# Shaping a minibinder for the synaptotagmin-5 C2 domain

A phenylalanine sits on a loop of the rat synaptotagmin-5 C2 domain, its hydrophobic ring set among arginines and aspartates. This mixed surface is the target for a ranked series of variants of a 92-residue helical minibinder. All structures and binding effects here come from computation, not from experiment.

Target sequence: QLGRLQYSLDYDFQTGQLLVGILQAEGLAALDLGGSSDPYVSVYLLPDKRRRHETKVHRQTLNPHFGETFAFKVPYVELGGRVLVMAVYDFDRFSRNDAIGEVRVPMSSVNLGRPVQAWR

Starting binder: SSEAGLTEPERRARHMRGKRRKRRRYFRKLSTAELEDQLAANADIKEEIKAAIVILAKGGSAAAKEELLFEKDDFEMVNAAFAFIRMLLRQR

This is the structural model for those sequences.
Amino acid sequence: QLGRLQYSLDYDFQTGQLLVGILQAEGLAALDLGGSSDPYVSVYLLPDKRRRHETKVHRQTLNPHFGETFAFKVPYVELGGRVLVMAVYDFDRFSRNDAIGEVRVPMSSVNLGRPVQAWR
Amino acid sequence: SSEAGLTEPERRARHMRGKRRKRRRYFRKLSTAELEDQLAANADIKEEIKAAIVILAKGGSAAAKEELLFEKDDFEMVNAAFAFIRMLLRQR
């Protein structure tokens, strides 16, 4: 019931960075009686929960088009121990944001020999 | 077949009514001290919104105009919060 998220992954060996593209979401669940949401995506690599990237907030849509790319400086050999989390929140300027859903990608399961684009 | 029957202003109004209802439920759960903290926090947010409105009103782009509408909606949310919290405090 949470919809799906389109994202991309690529590793830049020259900079030592994992590049995570948050492209769009479709069919997000509305958490309130208004029937819509104000989504954004928080992106981080477990076990580190403190270094996060956040997309801009897209007001009043269940089908946001984010189109943002974030970089994580992580040596390639250490990446296999990490889990990428792309957590979708319903923004509320005045209180804690409610989680709509999330996608978790164990980096050990991803072949970064070429760019990857997926829906989940 | 595909029409929800609501215009964009109607969808926006319905969305904002839902947010106000959610905030009222939340405020009812708070202690007197927590409500006073909320007044202070909302006053800070109100000043941020006023500053954003000034900046956005200078912008002529479609994006700036759309963001201005959202900031004005948030301004109404803050004013509604002040009124509701003060009502709760009077009752206590």

## Ile49→Arg

Problem: What does Ile49→Arg, in helix 2, do to the starting binder?

Solution: It is predicted to be neutral and is not kept. Packing against target Arg93 gives way to neighboring positive charges, and binder Glu71 loses its salt bridge to that arginine. Rearranged packing around target Phe94 may compensate.

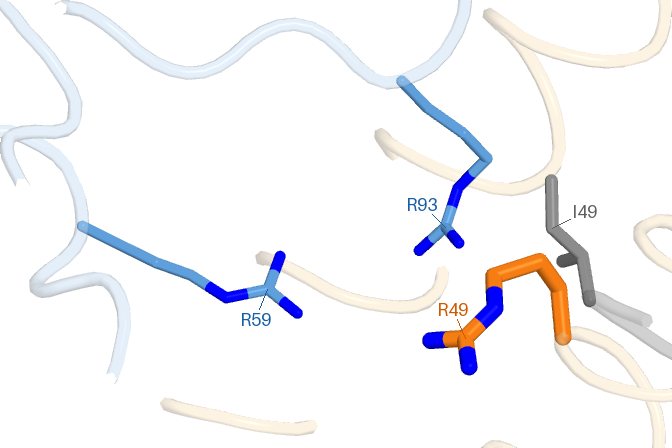
Ile49→Arg near target Arg59 and Arg93, with the old side chain gray, the new one orange and target residues blue. Throughout, dashed lines are the polar contacts of just the one model drawn; the discussion ignores those that don't recur across predictions.

## Arg14→Tyr and Val78→Gly

Problem: How does Arg14→Tyr in helix 1 fare alongside Val78→Gly in helix 3?

Solution: Predicted binding is far weaker. Arg14 normally hydrogen-bonds to the backbone of target Gly34, and Val78 rests against target Phe94. The variant cannot be placed reliably, and neither change can be blamed individually.

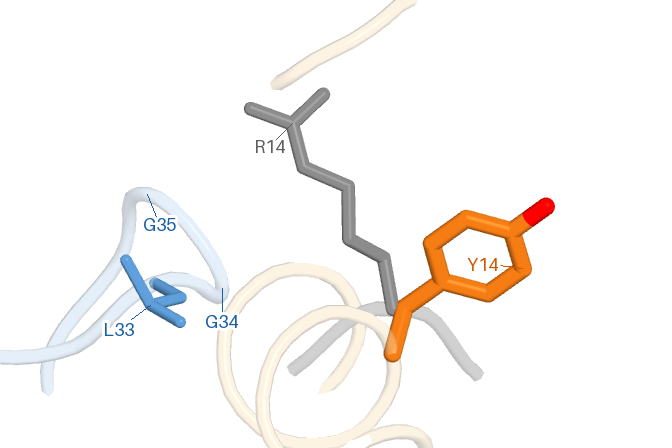
Arg14→Tyr overlaid on the earlier pose, beside target Leu33, Gly34 and Gly35.

## Glu71→Tyr and Asp74→Tyr

Problem: What follows when Glu71→Tyr and Asp74→Tyr put aromatic rings on helix 3?

Solution: The calculation strongly disfavors the pair and finds no dependable pose. Both acids form salt bridges with target Arg93, and Asp74 also pairs with target Arg59. Losing that charge complementarity is a likely cause, though added bulk may contribute.

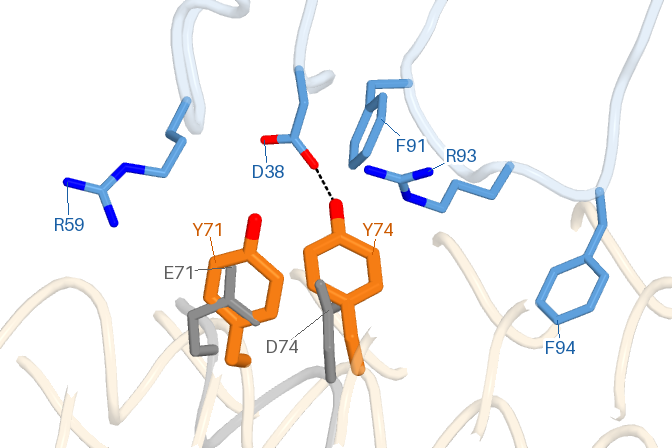
Glu71→Tyr and Asp74→Tyr with target residues including Arg59, Arg93 and Phe94.

## Val78→Tyr

Problem: How does Val78→Tyr, which enlarges a helix 3 side chain, affect the design?

Solution: The modelled interaction gets stronger, making this the best design so far. Tyrosine keeps valine's contact with target Phe94, while binder Asn42 now meets that ring and binder Tyr26 reaches target Arg96. The benefit may come from this wider fit.

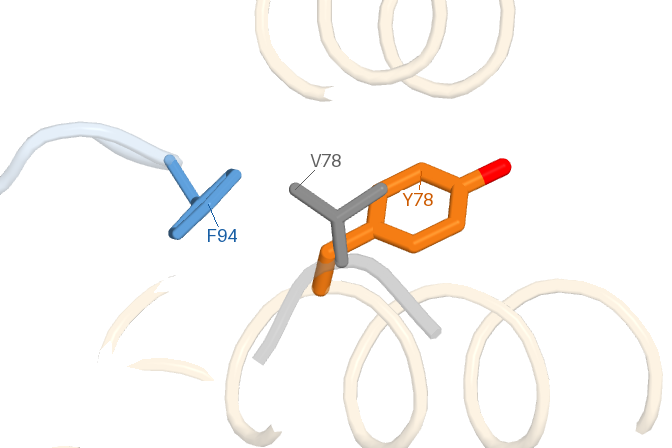
Val78→Tyr beside target Phe94.

## Tyr78→Met

Problem: What happens when Tyr78→Met exchanges that ring for a flexible chain?

Solution: The design is predicted to bind more weakly, so tyrosine stays. Methionine still touches target Phe94, but binder Asn42 no longer does, suggesting that position 78 influences the surrounding packing.

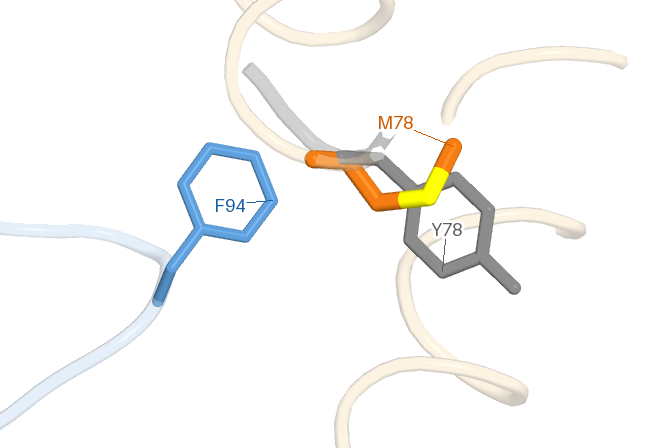
Tyr78→Met beside target Phe94.

## Tyr26→Thr

Problem: What is the effect of shortening a helix 1 side chain through Tyr26→Thr?

Solution: Predicted binding is about the same, and Tyr26 is retained. Tyrosine lies against target Ser95 and Arg96, which threonine only grazes, so this packing appears dispensable.

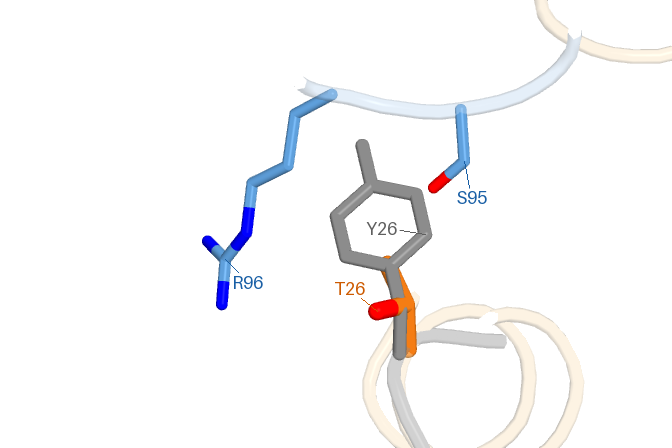
Tyr26→Thr with target Ser95 and Arg96.

## Ile49→Leu

Problem: How does the isomer swap Ile49→Leu in helix 2 compare with the best design so far?

Solution: It is predicted to be strongly deleterious. Isoleucine fits against target Arg93 and Phe94, whereas leucine hardly reaches them, and binder Met77 also loses Phe94. Since arginine is tolerated here in the starting binder, the likely trouble is how leucine alters local packing, rather than a strict need for isoleucine.

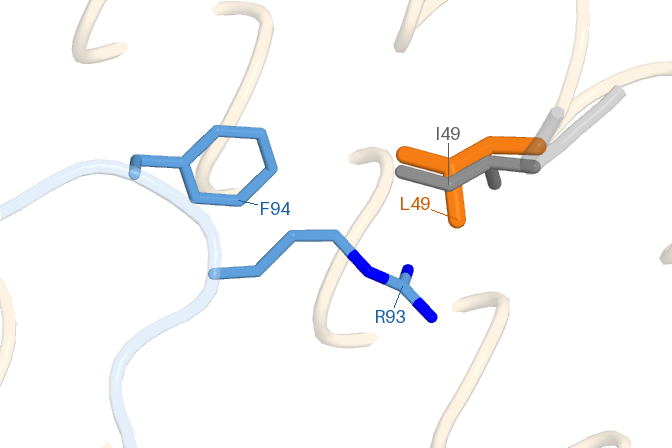
Ile49→Leu with target Arg93 and Phe94.

## Lys19→Asn

Problem: Lys19→Asn puts a short, neutral amide on helix 1. What results?

Solution: The modelled interaction gets far weaker. Lysine forms salt bridges with target Asp38 and Asp90 and a hydrogen bond to the backbone of target Phe91. Asparagine holds no lasting contact and the binder shifts, probably because these acids call for both reach and positive charge.

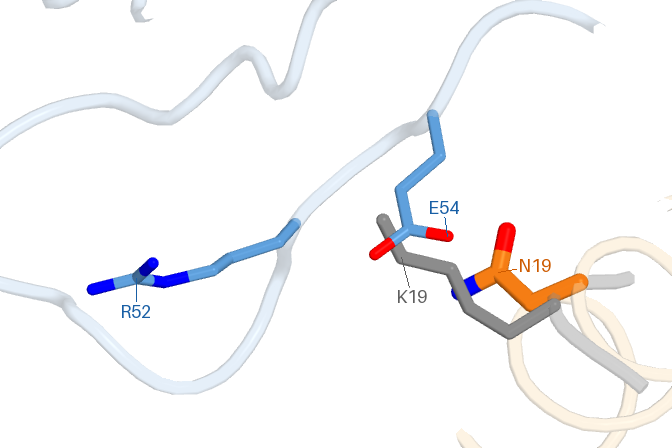
Lys19→Asn with the old binder overlaid on the new pose, near target Arg52 and Glu54.

## Glu71→Gln

Problem: What does removing a helix 3 charge through Glu71→Gln do?

Solution: The calculation shows no real preference, and Glu71 stays. The salt bridge to target Arg93 becomes a hydrogen bond, so a neutral polar partner seems sufficient.

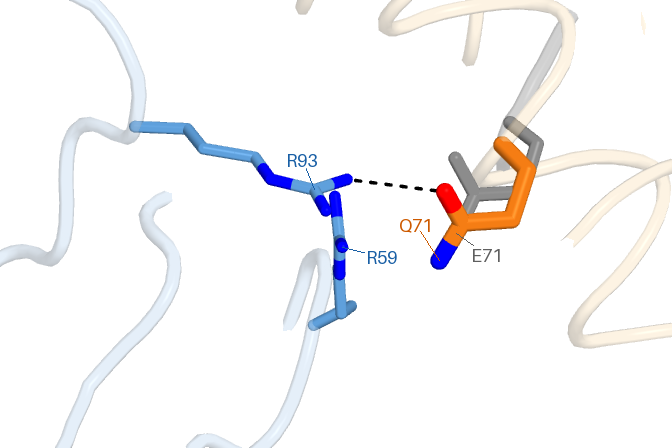
Glu71→Gln with target Arg59 and Arg93.

## Glu3→Asp

Problem: How does Glu3→Asp, in the binder's N-terminal loop, fare?

Solution: This change is predicted to be neutral and is left behind. Neither acid makes persistent contact with the target.

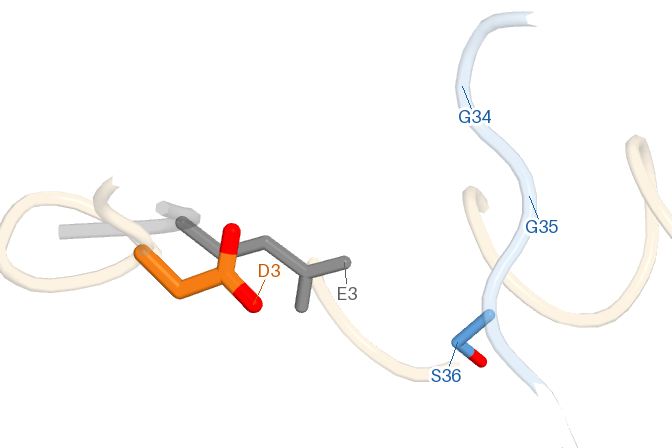
Glu3→Asp near target Gly34, Gly35 and Ser36.

## Ile45→Phe

Problem: What comes of adding a ring to helix 2 with Ile45→Phe?

Solution: Predicted binding is weaker. Isoleucine touches both target Arg93 and Phe94, but phenylalanine keeps only Arg93. The larger, flat side chain may fit this space poorly.

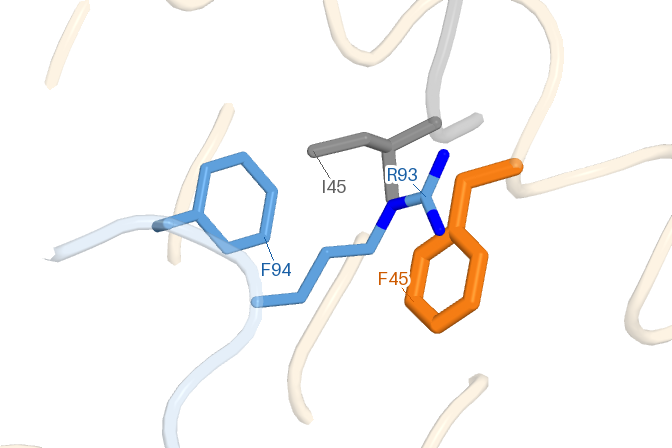
Ile45→Phe with target Arg93 and Phe94.

## Glu3→Asn and Met77→Gln

Problem: What do Glu3→Asn in the N-terminal loop and Met77→Gln in helix 3 do together?

Solution: The calculation favors the pair, and both are carried forward. Asn3 has no stable target contact in this model, and Gln77 lies against target Phe94 as methionine does. Elsewhere, binder Lys19 gains packing with target Asp38, and binder Arg21 with target Leu33. The binder may sit better overall, but neither change can be credited alone.

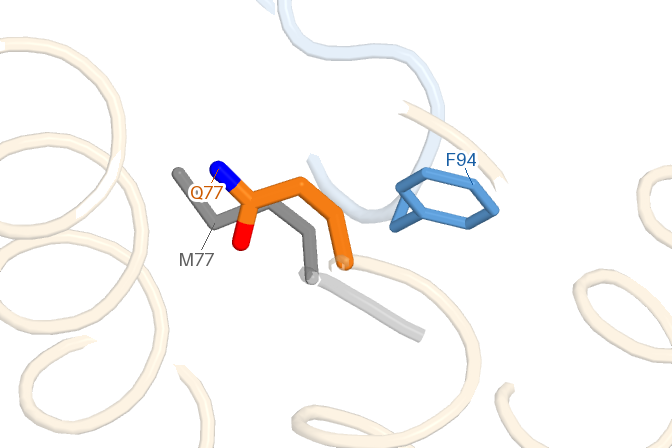
Met77→Gln beside target Phe94.

## Lys72→Gln

Problem: How does the design respond to Lys72→Gln in helix 3?

Solution: The modelled interaction is essentially unchanged, so Lys72 remains. Neither side chain engages the target steadily, which probably explains the indifference.

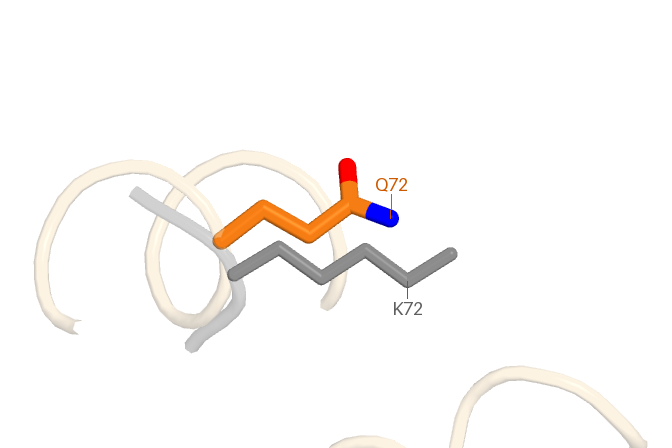
Lys72→Gln, with no target residue near enough to draw.

## Lys19→Ala and Lys22→Arg

Problem: What is the combined effect of Lys19→Ala and Lys22→Arg in helix 1?

Solution: The design is predicted to bind far more weakly and has no trustworthy pose. In the best design so far, Lys19 pairs with target Asp38 and Asp90, and Lys22 with target Asp90 and Asp98. The Lys19→Asn result makes alanine the likelier cause, but Lys22→Arg is never tested alone.

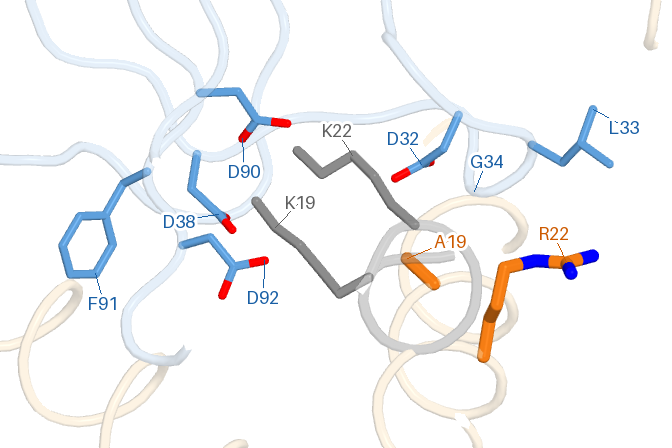
Lys19→Ala and Lys22→Arg overlaid on the earlier pose, with target residues including Asp38, Asp90 and Asp92.

## Tyr78→Ser

Problem: What happens when Tyr78→Ser places a small polar residue on helix 3?

Solution: Predicted binding stays about level, and tyrosine is kept. Serine still contacts target Phe94, so a ring seems unnecessary in this background, which now includes Gln77. That contact alone does not explain why serine is tolerated and methionine is not.

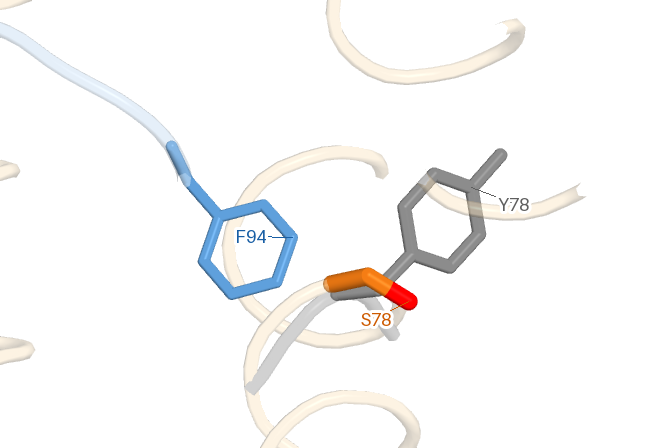
Tyr78→Ser beside target Phe94.

## Arg23→His

Problem: How does Arg23→His in helix 1 compare with the best design so far?

Solution: It is predicted to be beneficial and is adopted. Histidine replaces arginine's salt bridge to target Asp92 with a hydrogen bond and packing, while still touching target Phe94. Binder Lys19 and Lys22 now form salt bridges with Asp92, though Lys22 gives up target Asp90. The compact ring may leave the lysines better access to Asp92.

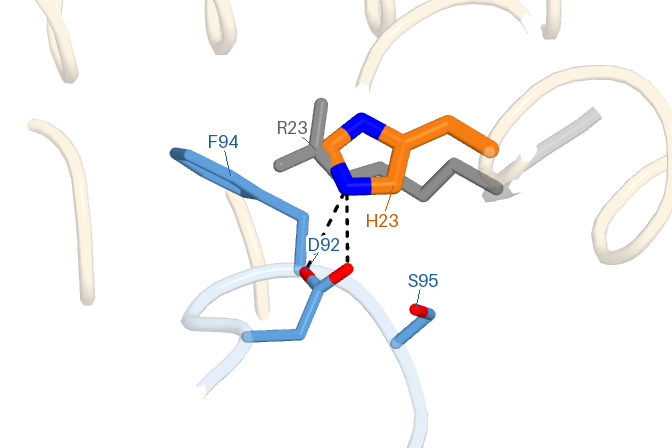
Arg23→His with target Asp92, Phe94 and Ser95.

## Phe70→Asn

Problem: Phe70→Asn trades a helix 3 ring for an amide. What follows?

Solution: The change is strongly disfavored by the calculation. Phenylalanine lies against target Arg59, and with asparagine no reliable pose emerges. The ring may supply broad packing or a cation–π interaction that an amide cannot.

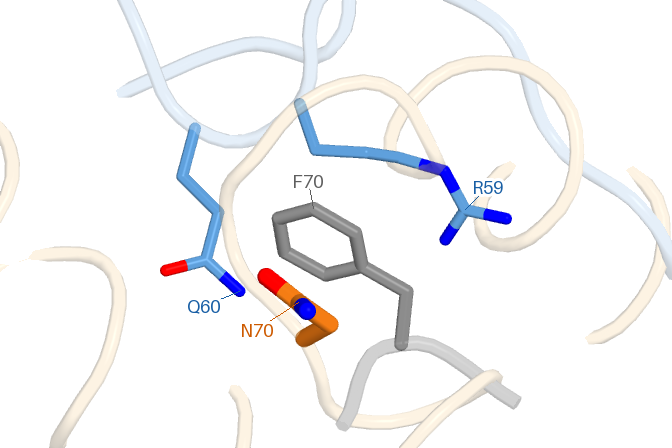
Phe70→Asn overlaid on the earlier pose, near target Arg59 and Gln60.

## Glu3→Asn, Arg23→His, Met77→Gln and Val78→Tyr together

The best design overall carries these four changes, and its predicted binding is far stronger than the starting binder's.

Final sequence: SSNAGLTEPERRARHMRGKRRKHRRYFRKLSTAELEDQLAANADIKEEIKAAIVILAKGGSAAAKEELLFEKDDFEQYNAAFAFIRMLLRQR

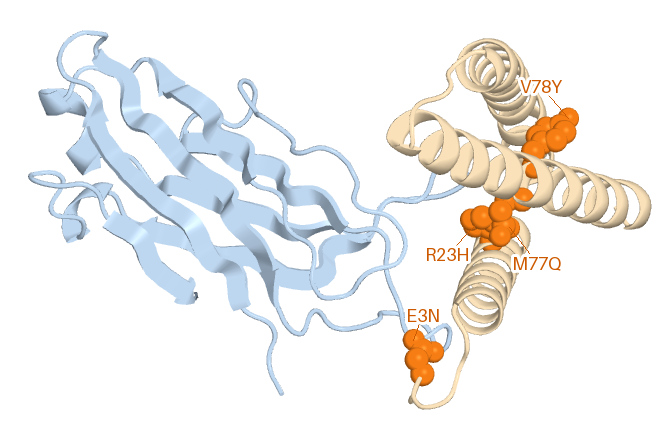
The final complex, with the target pale blue, the binder pale orange and side chains that differ from the start as orange spheres.

## What this target wants

On binder helix 1, the predictions favor long, positive side chains facing target Asp38, Asp90, Asp92 and Asp98. Lys19 has the clearest support, accompanied by Lys22 and a compact, hydrogen-bonding His23.

Against target Arg59 and Arg93, they favor an aromatic binder Phe70 and an acid or amide at position 71. Binder Asp74 pairs with both arginines, though its contribution is not isolated. Around target Arg93 and Phe94, they favor binder Ile45 and Ile49, with Gln77 (tested only with Asn3) and tyrosine or serine at 78 beside the ring. Binder positions 26 and 72 appear more forgiving.

The calculations argue against removing Lys19 or Phe70, against tyrosines at both 71 and 74, and against pairing Tyr14 with Gly78. They also disfavor Phe45, Leu49 and Met78, which suggests that near the target's phenylalanine, precise fit matters more than hydrophobicity alone.